# Substitutions in a minibinder against a type I site-specific deoxyribonuclease

The target is a type I site-specific deoxyribonuclease from Pseudomonadota.

Target sequence: MLNENDIEQLTLQRLQSLGWEYRYGKDLPVHEGKFARGDLSGVVFVEQLREAVRKLNPQLPESAVDSVVKSATKSDIGDLVVRNQAFYKLLRDGVRVEYQAPNSHGQNEQKIEMVRLVDFEHWENNRFVAVNQLEIRSRKGGKRIPDIIGFVNGLPLVVFELKNPLRESADLLQAFNQFETYKDEIAELFVYNQALIISDGIAARLGSLSADFQRFTPWKVVDEKNKSARLYFDDELQSLLNGLLKPEDLLDYIRYFVLFERDSVGKTIKKSRRTINITA

Starting binder sequence: DIVIVIIKVPANEDDEAVITIRIDGDDVSLSAENGDLSDIEVERIEAENATIFRVAFNVEVGGKIFRVVMLIKIRDDGSVKVYYQVYEL

Predicted starting complex, target first:
Amino acid sequence: MLNENDIEQLTLQRLQSLGWEYRYGKDLPVHEGKFARGDLSGVVFVEQLREAVRKLNPQLPESAVDSVVKSATKSDIGDLVVRNQAFYKLLRDGVRVEYQAPNSHGQNEQKIEMVRLVDFEHWENNRFVAVNQLEIRSRKGGKRIPDIIGFVNGLPLVVFELKNPLRESADLLQAFNQFETYKDEIAELFVYNQALIISDGIAARLGSLSADFQRFTPWKVVDEKNKSARLYFDDELQSLLNGLLKPEDLLDYIRYFVLFERDSVGKTIKKSRRTINITA
Amino acid sequence: DIVIVIIKVPANEDDEAVITIRIDGDDVSLSAENGDLSDIEVERIEAENATIFRVAFNVEVGGKIFRVVMLIKIRDDGSVKVYYQVYEL
């Protein structure tokens, strides 16, 4: 029988077994180093993002790297969902940057490129870090502490809220409502979000930023190369972790599923026929 | 080769739809037992090491309507991985 303390730790242990680095958020220096956020209101590990942009786009001069990082992390005024959609386009399609660089004759010429923040083709080229207990300044005073944040190249793409089934009424609705509070108080975290996960240790649901509670549903995976994935149906949290949070699977989700799901709801779309078999 | 995906959508203890998705090269078909399909979306995407199908549909079963959204990844070695969510409308 799991106690409340074990659910967060089991989640972190599972993420690590899937290839995520782990850091305890309260130990992270806010102002300097690879995990610096600028101040307690910051939600991006900016130096990790800069390093990733440099690594993935080695042709860029440092001024262009700086410009891309600024574009990806700028603080806009406006509706959170609209800001999130704008960021999604940068994440999937790259950031447009203009810069000067020498041509083959040694003369500066203007270059325009779409610069990658994440390598969707080769997941190994990215840095995946799970951070628990990260303190974030609330706009209403004080701080909020999301249970676990999944960072990719310094970007906080995934957020977990976990409820202990052994304490008071463990309730997925309470976890969802906590996200609604966070969207009001620490909204900047959600500008970057691609997945929201709620769980009481037994049930686990995945939702998008704009999803109401009814739209938080289990993530189901069946994999012919991993027959044990079919045995996760009774443990929704393990099914979600193994089927969504493997680095390669998370990148496939972001690249191919997130926008498709969003566009699919509320629209009528013509289709082509399909058949596929997943049987034992 | 032919790929067949079978998805079960339970509406309650007594009512369950069984959806069969068949992929035969360029020919893709969906059928359902105990449910009525509508609003079907299908898209094929060629990825570096796989063919990916995005599939979505409504299924009416047991007096409820569900939206199923799927990603079907067929790897170059022929093995298949399926991800999906089911939403009650």

All structures and effects on binding here are computed predictions, not measurements.

## 1. What does Ile40Tyr/Ile72Trp/Lys73Tyr/Asp77Val do to the starting binder?

It is expected to reduce affinity greatly. Binder Lys73 originally forms salt bridges with target Glu248 and Asp252, and binder Asp77 with target Lys225, while the two isoleucines hardly meet the target. Removing those charges may be responsible, but the variant cannot be placed reliably. The starting design remains the running best.

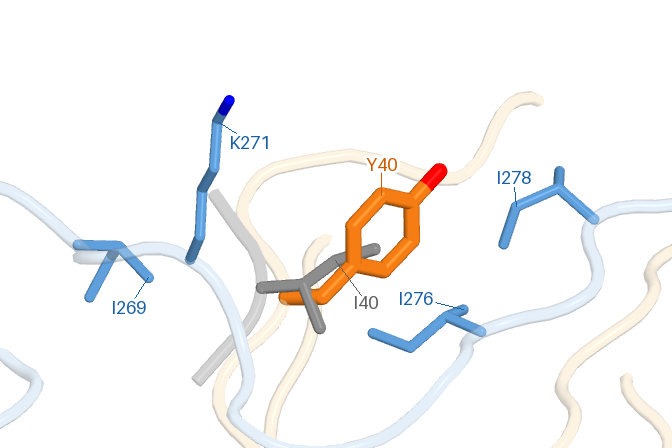
Ile40Tyr, with the old side chain gray, the new one orange, and target Ile269, Lys271, Ile276 and Ile278 blue. Here and below, any dashes link polar atoms that lie close in one sampled model; the discussion ignores those that don't recur across predictions.

## 2. How does Val3Ile/Asp39Tyr/Ile40Val/Arg75Leu fare?

The calculation disfavors it. Binder Arg75 pairs with target Asp223 and rests against target Lys225, whereas leucine makes no lasting contact. Binder Lys81 also loses its salt bridge to Asp223. The lost charge pairing may outweigh the new contact of Tyr39 with target Lys271, though no substitution is isolated.

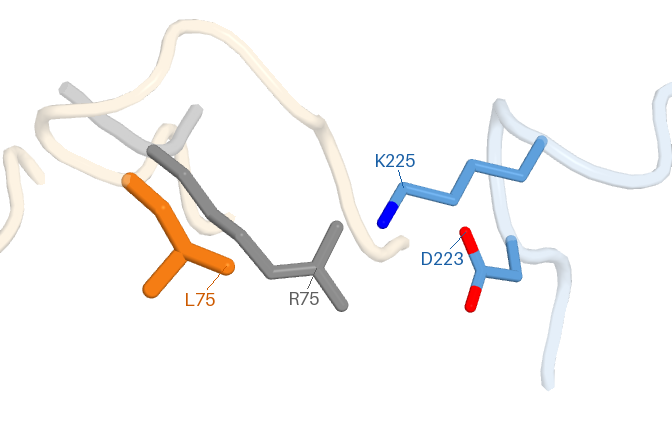
Arg75Leu with target Asp223 and Lys225.

## 3. What follows from Gln85His alone?

Affinity is expected to fall. Binder Gln85 hydrogen-bonds to the backbone of target Leu206 and Thr217 and to the Thr217 side chain. Histidine keeps the Thr217 bonds and trades the Leu206 bond for others to target Pro218 and Glu261. However, the binder shifts and its Tyr87 loses hold of Glu261, suggesting that the ring fits only at a neighbor's expense.

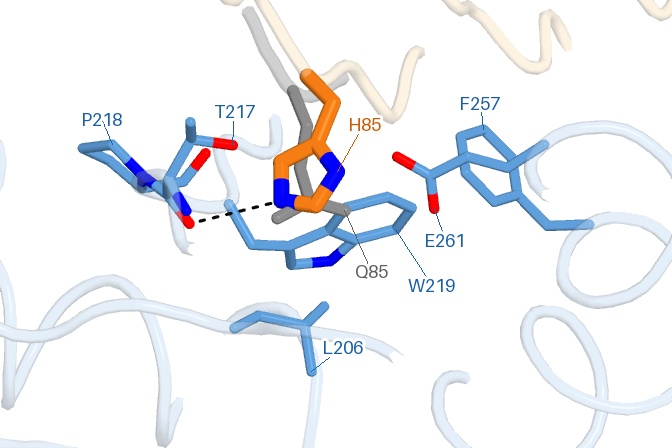
Gln85His among target Leu206, Thr217, Pro218, Trp219 and Glu261.

## 4. How does the calculation judge Ile72Phe?

It disfavors the substitution. Neither side chain keeps contact with the target, yet the binder moves, breaking hydrogen bonds from its Arg67 to target Ser264 and its Tyr87 to target Glu261. The added bulk may act indirectly, through the binder's own packing.

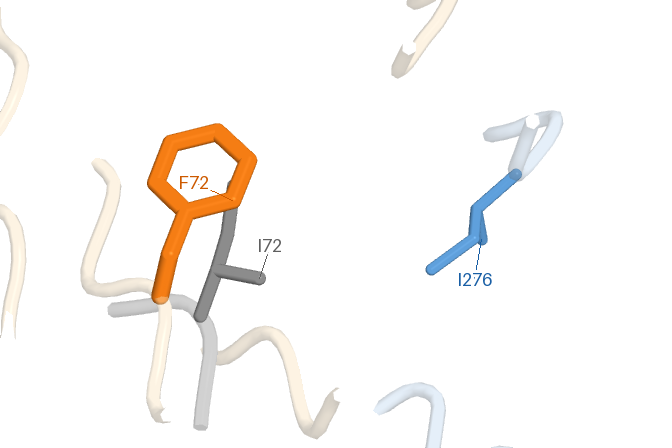
Ile72Phe with target Ile276.

## 5. What comes of Ile45Val/Glu48Asp/Leu71Glu/Tyr83Phe?

This variant is strongly disfavored by the calculation, which finds no dependable arrangement for it. In the running best, binder Ile45 and Leu71 lie against target Tyr256, Leu71 also meets target Phe257, and binder Tyr83 hydrogen-bonds to target Asp249. Placing a charge against aromatic rings is a plausible cost, as is losing the tyrosine hydroxyl.

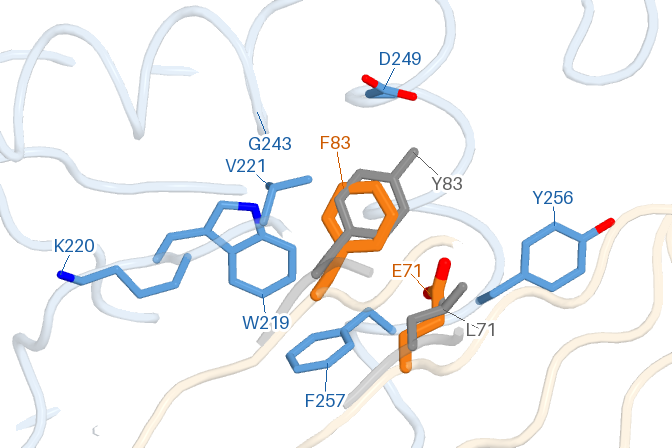
Tyr83Phe and Leu71Glu with target Trp219, Val221, Asp249, Tyr256 and Phe257.

## 6. What is the effect of Glu48Tyr?

It is expected to enhance affinity, and the variant becomes the running best. Glu48, in a binder loop, sits near the similarly charged target Glu121. As the binder shifts, tyrosine lies against target Glu121 and His122 and hydrogen-bonds to the histidine. The gain probably comes from exchanging repulsion for a neutral ring with a polar tip.

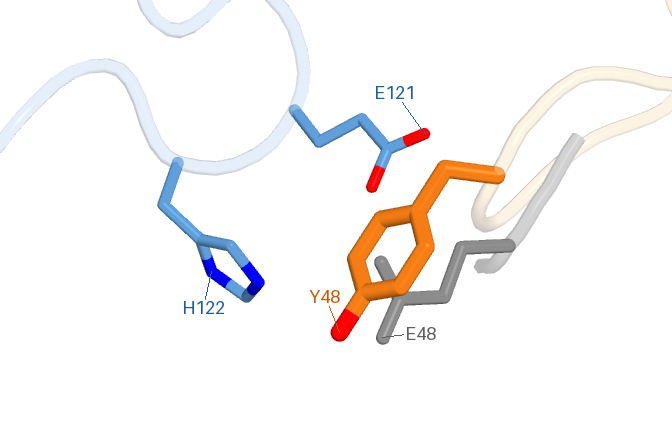
Glu48Tyr with target Glu121 and His122.

## 7. Where does Lys8Met/Asp26His/Glu43Gln/Arg44Ala lead?

Predicted affinity is about unchanged, so the running best stays. None of the original side chains holds the target, and the new Gln43 only grazes target Phe260. Binder Tyr83 loses a hydrogen bond to target Asp252, and binder Val80 its packing against target Glu224, at no evident net cost.

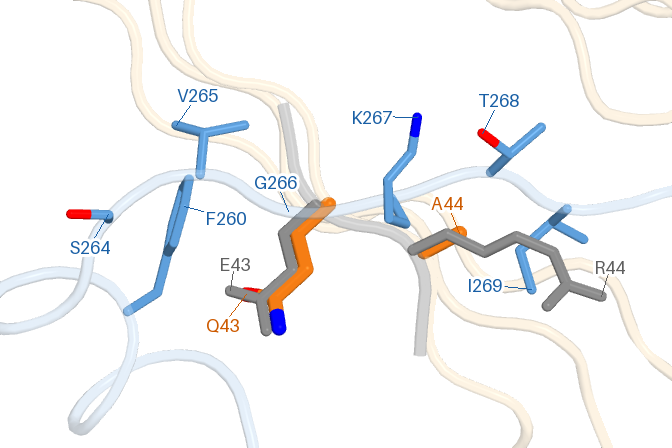
Arg44Ala and Glu43Gln with target Phe260 and Ser264 through Ile269.

## 8. How does Asp1Glu/Ile19Val/Val69Asn/Tyr83Met compare?

The calculation favors it, and all four substitutions join Tyr48 in the running best. Binder Met83 keeps tyrosine's contact with target Trp219 and Val221 but gives up hydrogen bonds to target Asp249 and Asp252. Binder Asn69 meets target Phe257 and Phe260 as valine does, while positions 1 and 19 stay off the interface. Elsewhere, binder Arg54 settles against target Tyr256 and Leu259. Flexible methionine may let the surfaces fit more closely, but the credit belongs to the set.

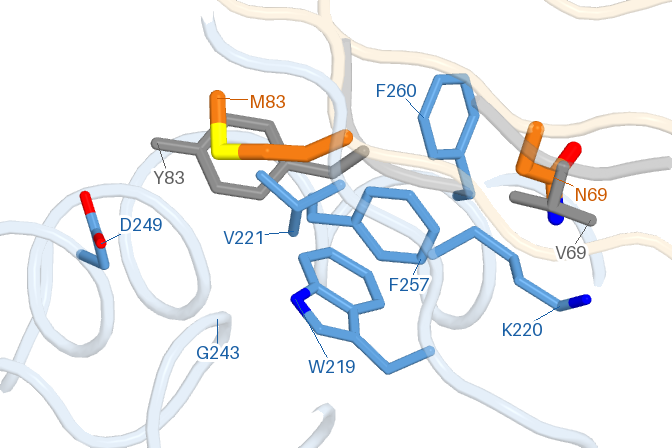
Tyr83Met and Val69Asn with target Trp219, Val221, Asp249, Phe257 and Phe260.

## 9. What happens with Ile40Phe?

The calculation is essentially indifferent, and the substitution is not kept. Neither side chain in this binder loop stays against the target. The binder moves and its Gln85 gains packing with target Leu206, without apparent benefit.

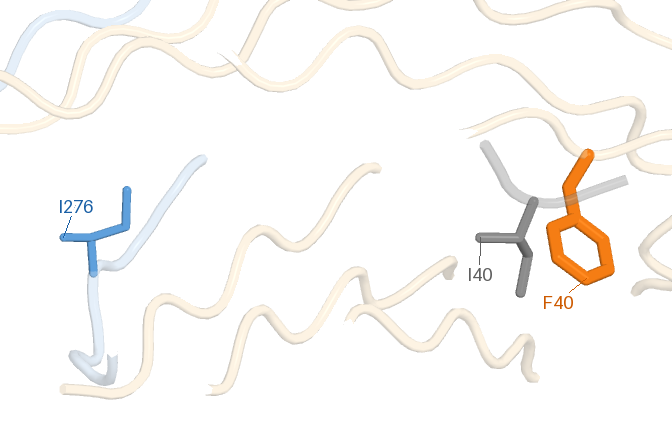
Ile40Phe with target Ile276.

## 10. What does Met83Asp do?

It is expected to reduce affinity. Aspartate still touches target Trp219 and adds a hydrogen bond to it, but loses target Val221. The binder shifts, and its Lys81 trades the salt bridge with target Asp223 for a bond to the backbone of target Gly243. A short, charged side chain probably suits this nonpolar patch poorly.

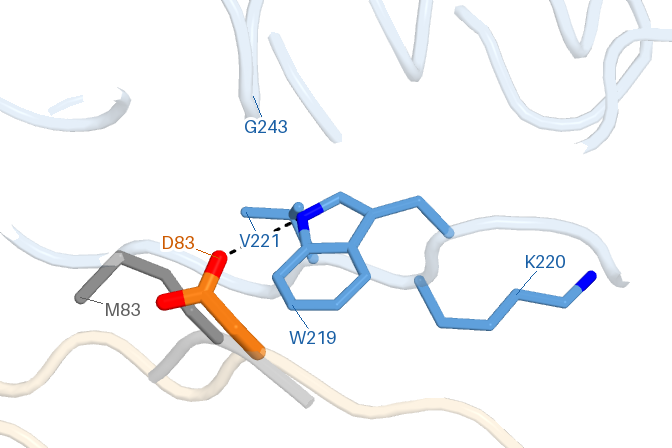
Met83Asp with target Trp219, Lys220, Val221 and Gly243.

## 11. How does Leu89Gly turn out?

Expected affinity hardly moves, and leucine is retained. This last binder residue only brushes target Arg215, so there is presumably little for glycine to lose, even though the binder shifts.

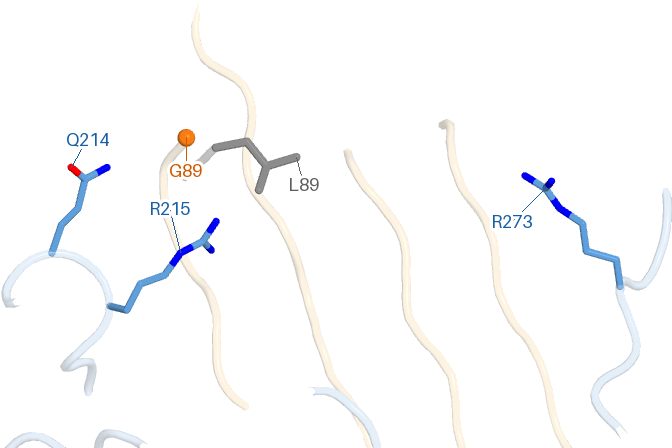
Leu89Gly with target Gln214, Arg215 and Arg273.

## 12. What is predicted for Lys81His?

The variant is disfavored by the calculation. Binder Lys81 forms salt bridges with target Asp223 and Asp249. Histidine keeps the packing against target Val221 and Asp223 but offers the aspartates hydrogen bonds instead. Being mostly uncharged, it likely complements this acidic site less well.

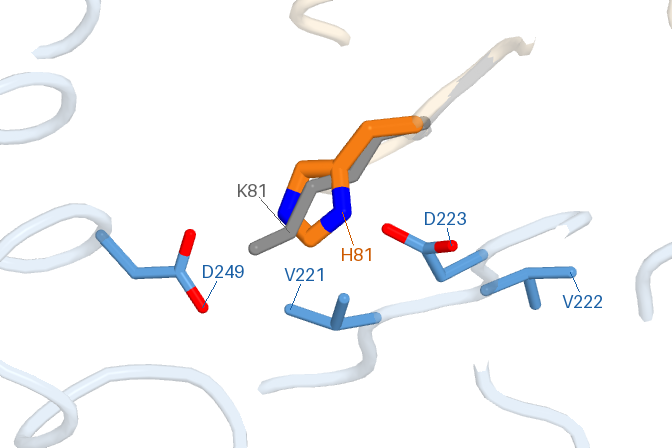
Lys81His, with the old binder overlaid on the new pose, beside target Val221, Asp223 and Asp249.

## 13. What results from Arg54Leu/Leu71Val/Ser79Asn/Tyr84Ser?

A large loss of affinity is expected, and the complex cannot be modelled with confidence. Binder Arg54 normally lies across target Tyr256, Leu259 and Phe260, bonds to the Tyr256 backbone and pairs with target Asp263. Leucine cannot supply those polar links. Smaller side chains at binder positions 71 and 84 may also thin the packing against target Tyr256, Phe257 and Lys220, so the cause remains unresolved.

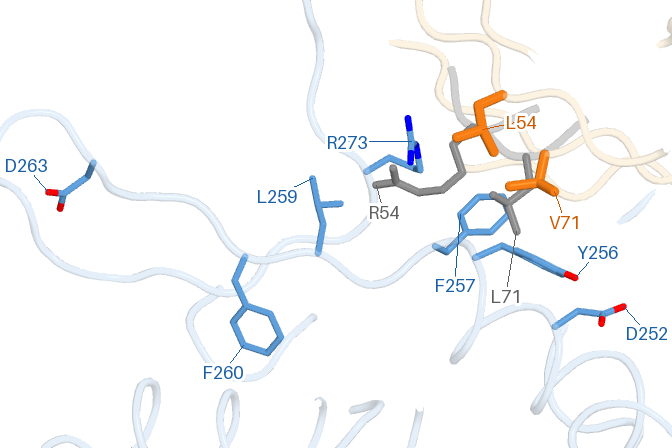
Arg54Leu and Leu71Val with target Tyr256, Phe257, Leu259, Phe260 and Asp263.

## 14. How does Asp36Tyr perform?

It comes out about level in the calculation and is not carried forward. Tyrosine reaches target Asn277 from a binder strand position that had no lasting contact, and binder Gln85 gains packing with target Leu206. Extra contact evidently need not raise predicted affinity.

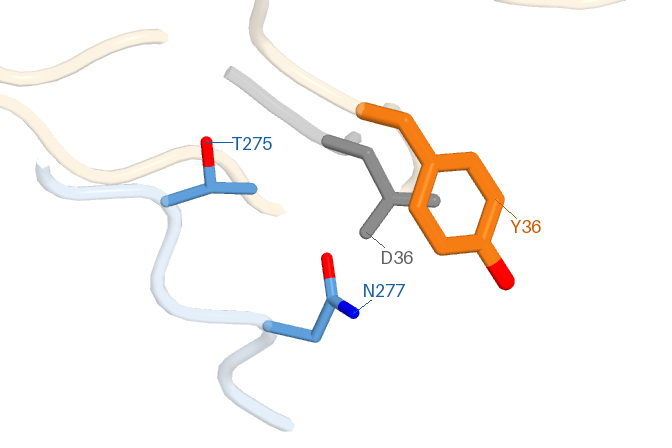
Asp36Tyr with target Thr275 and Asn277.

## 15. What does Tyr48Glu/Ile65Thr/Asn69Phe/Gln85Met bring?

The calculation strongly disfavors it. Binder Glu48 again faces the negative target Glu121 and loses target His122, while Met85 provides packing without glutamine's hydrogen bonds. Phe69 extends to target Glu261 and Ser264, but the binder shifts: its Arg54 loses packing against target Tyr256 and Leu259, and its Lys81 switches from target Asp223 to Asp252. Undoing Glu48Tyr probably explains part of the decline.

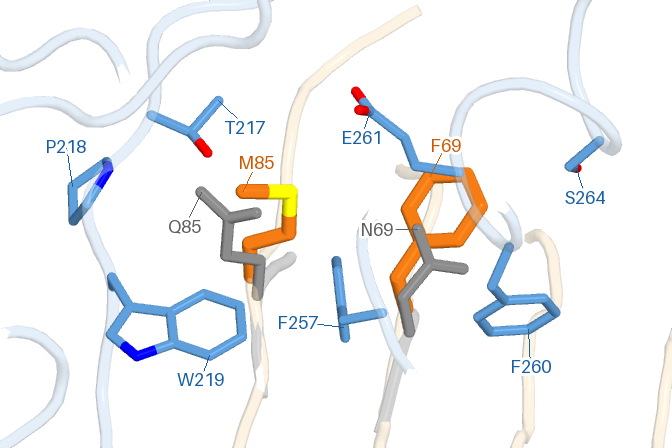
Gln85Met and Asn69Phe with target Thr217, Trp219, Phe257, Phe260, Glu261 and Ser264.

## 16. How does Arg22Met/Lys73Val/Arg75Val/Gln85Asn fare?

It is expected to reduce affinity sharply, and no trustworthy placement emerges. Valines cannot reproduce the salt bridges from binder Lys73 and Arg75 to target Glu248, Asp252 and Asp223, and asparagine may be too short for glutamine's bonds. The result echoes variants 1 and 2, although neither basic residue is ever changed alone.

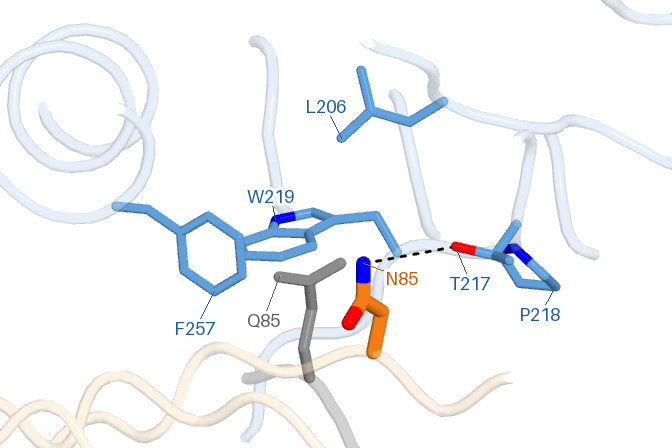
Gln85Asn with target Leu206, Thr217, Pro218, Trp219 and Phe257.

## 17. What is the effect of Tyr48Glu/Met83Tyr/Tyr84Phe/Gln85Arg?

This combination is heavily disfavored by the calculation. Binder Tyr83 regains hydrogen bonds to target Asp249 and Asp252, Phe84 adds contact with target Phe233, and Arg85 pairs with target Glu261. Against that, Glu48 returns beside target Glu121, and the shifted binder's Arg54 loses packing against target Tyr256. The contacts do not fully explain so large a decline.

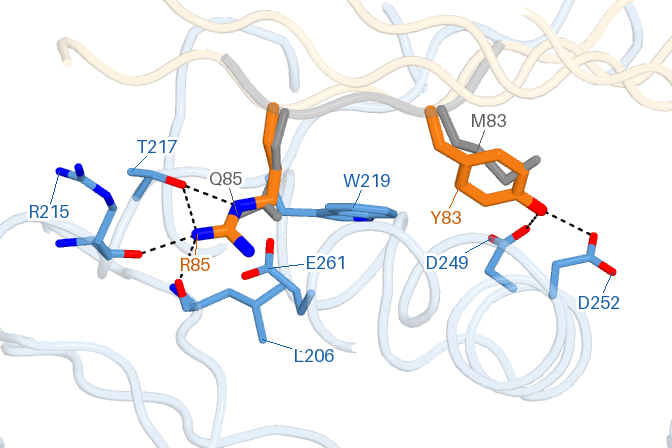
Gln85Arg and Met83Tyr with target Leu206, Thr217, Trp219, Asp249, Asp252 and Glu261.

## What does this target want from a binder?

The overall best is variant 8, which carries Asp1Glu/Ile19Val/Glu48Tyr/Val69Asn/Tyr83Met. Its interface is confidently modelled, and its predicted affinity is far above that of the starting design.

Final binder sequence: EIVIVIIKVPANEDDEAVVTIRIDGDDVSLSAENGDLSDIEVERIEAYNATIFRVAFNVEVGGKIFRVNMLIKIRDDGSVKVMYQVYEL

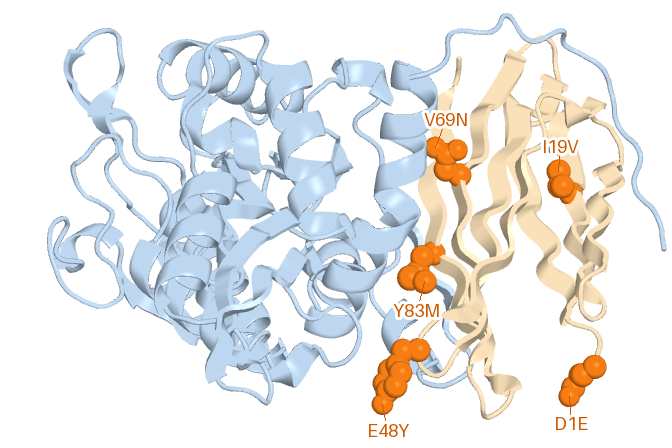
The whole final complex, with the target pale blue, the binder pale orange and side chains that differ from the start as orange spheres.

The predictions favor a binder strand whose Val80, Val82 and Tyr84 pair backbone to backbone with target Glu224, Val222 and Lys220. Along it, they prefer lysine at 81 for target Asp223 and Asp249, a nonpolar side chain such as methionine at 83 for target Trp219 and Val221, and glutamine at 85 to bond with target Leu206 and Thr217.

On neighboring strands, binder Ile45, Ile52, Ala56, Asn69 and Leu71 cover target Tyr256, Phe257 and Phe260 with uncharged side chains, joined by Arg54, which also reaches target Asp263. Positive charges at binder positions 73 and 75 appear useful against the target's acidic residues, and tyrosine at 48 is the only gain traced to a single substitution.

The predictions argue against acids at binder positions 48 and 83, histidine at 81 or 85, phenylalanine at 72, and combinations that strip away the interface's salt bridges.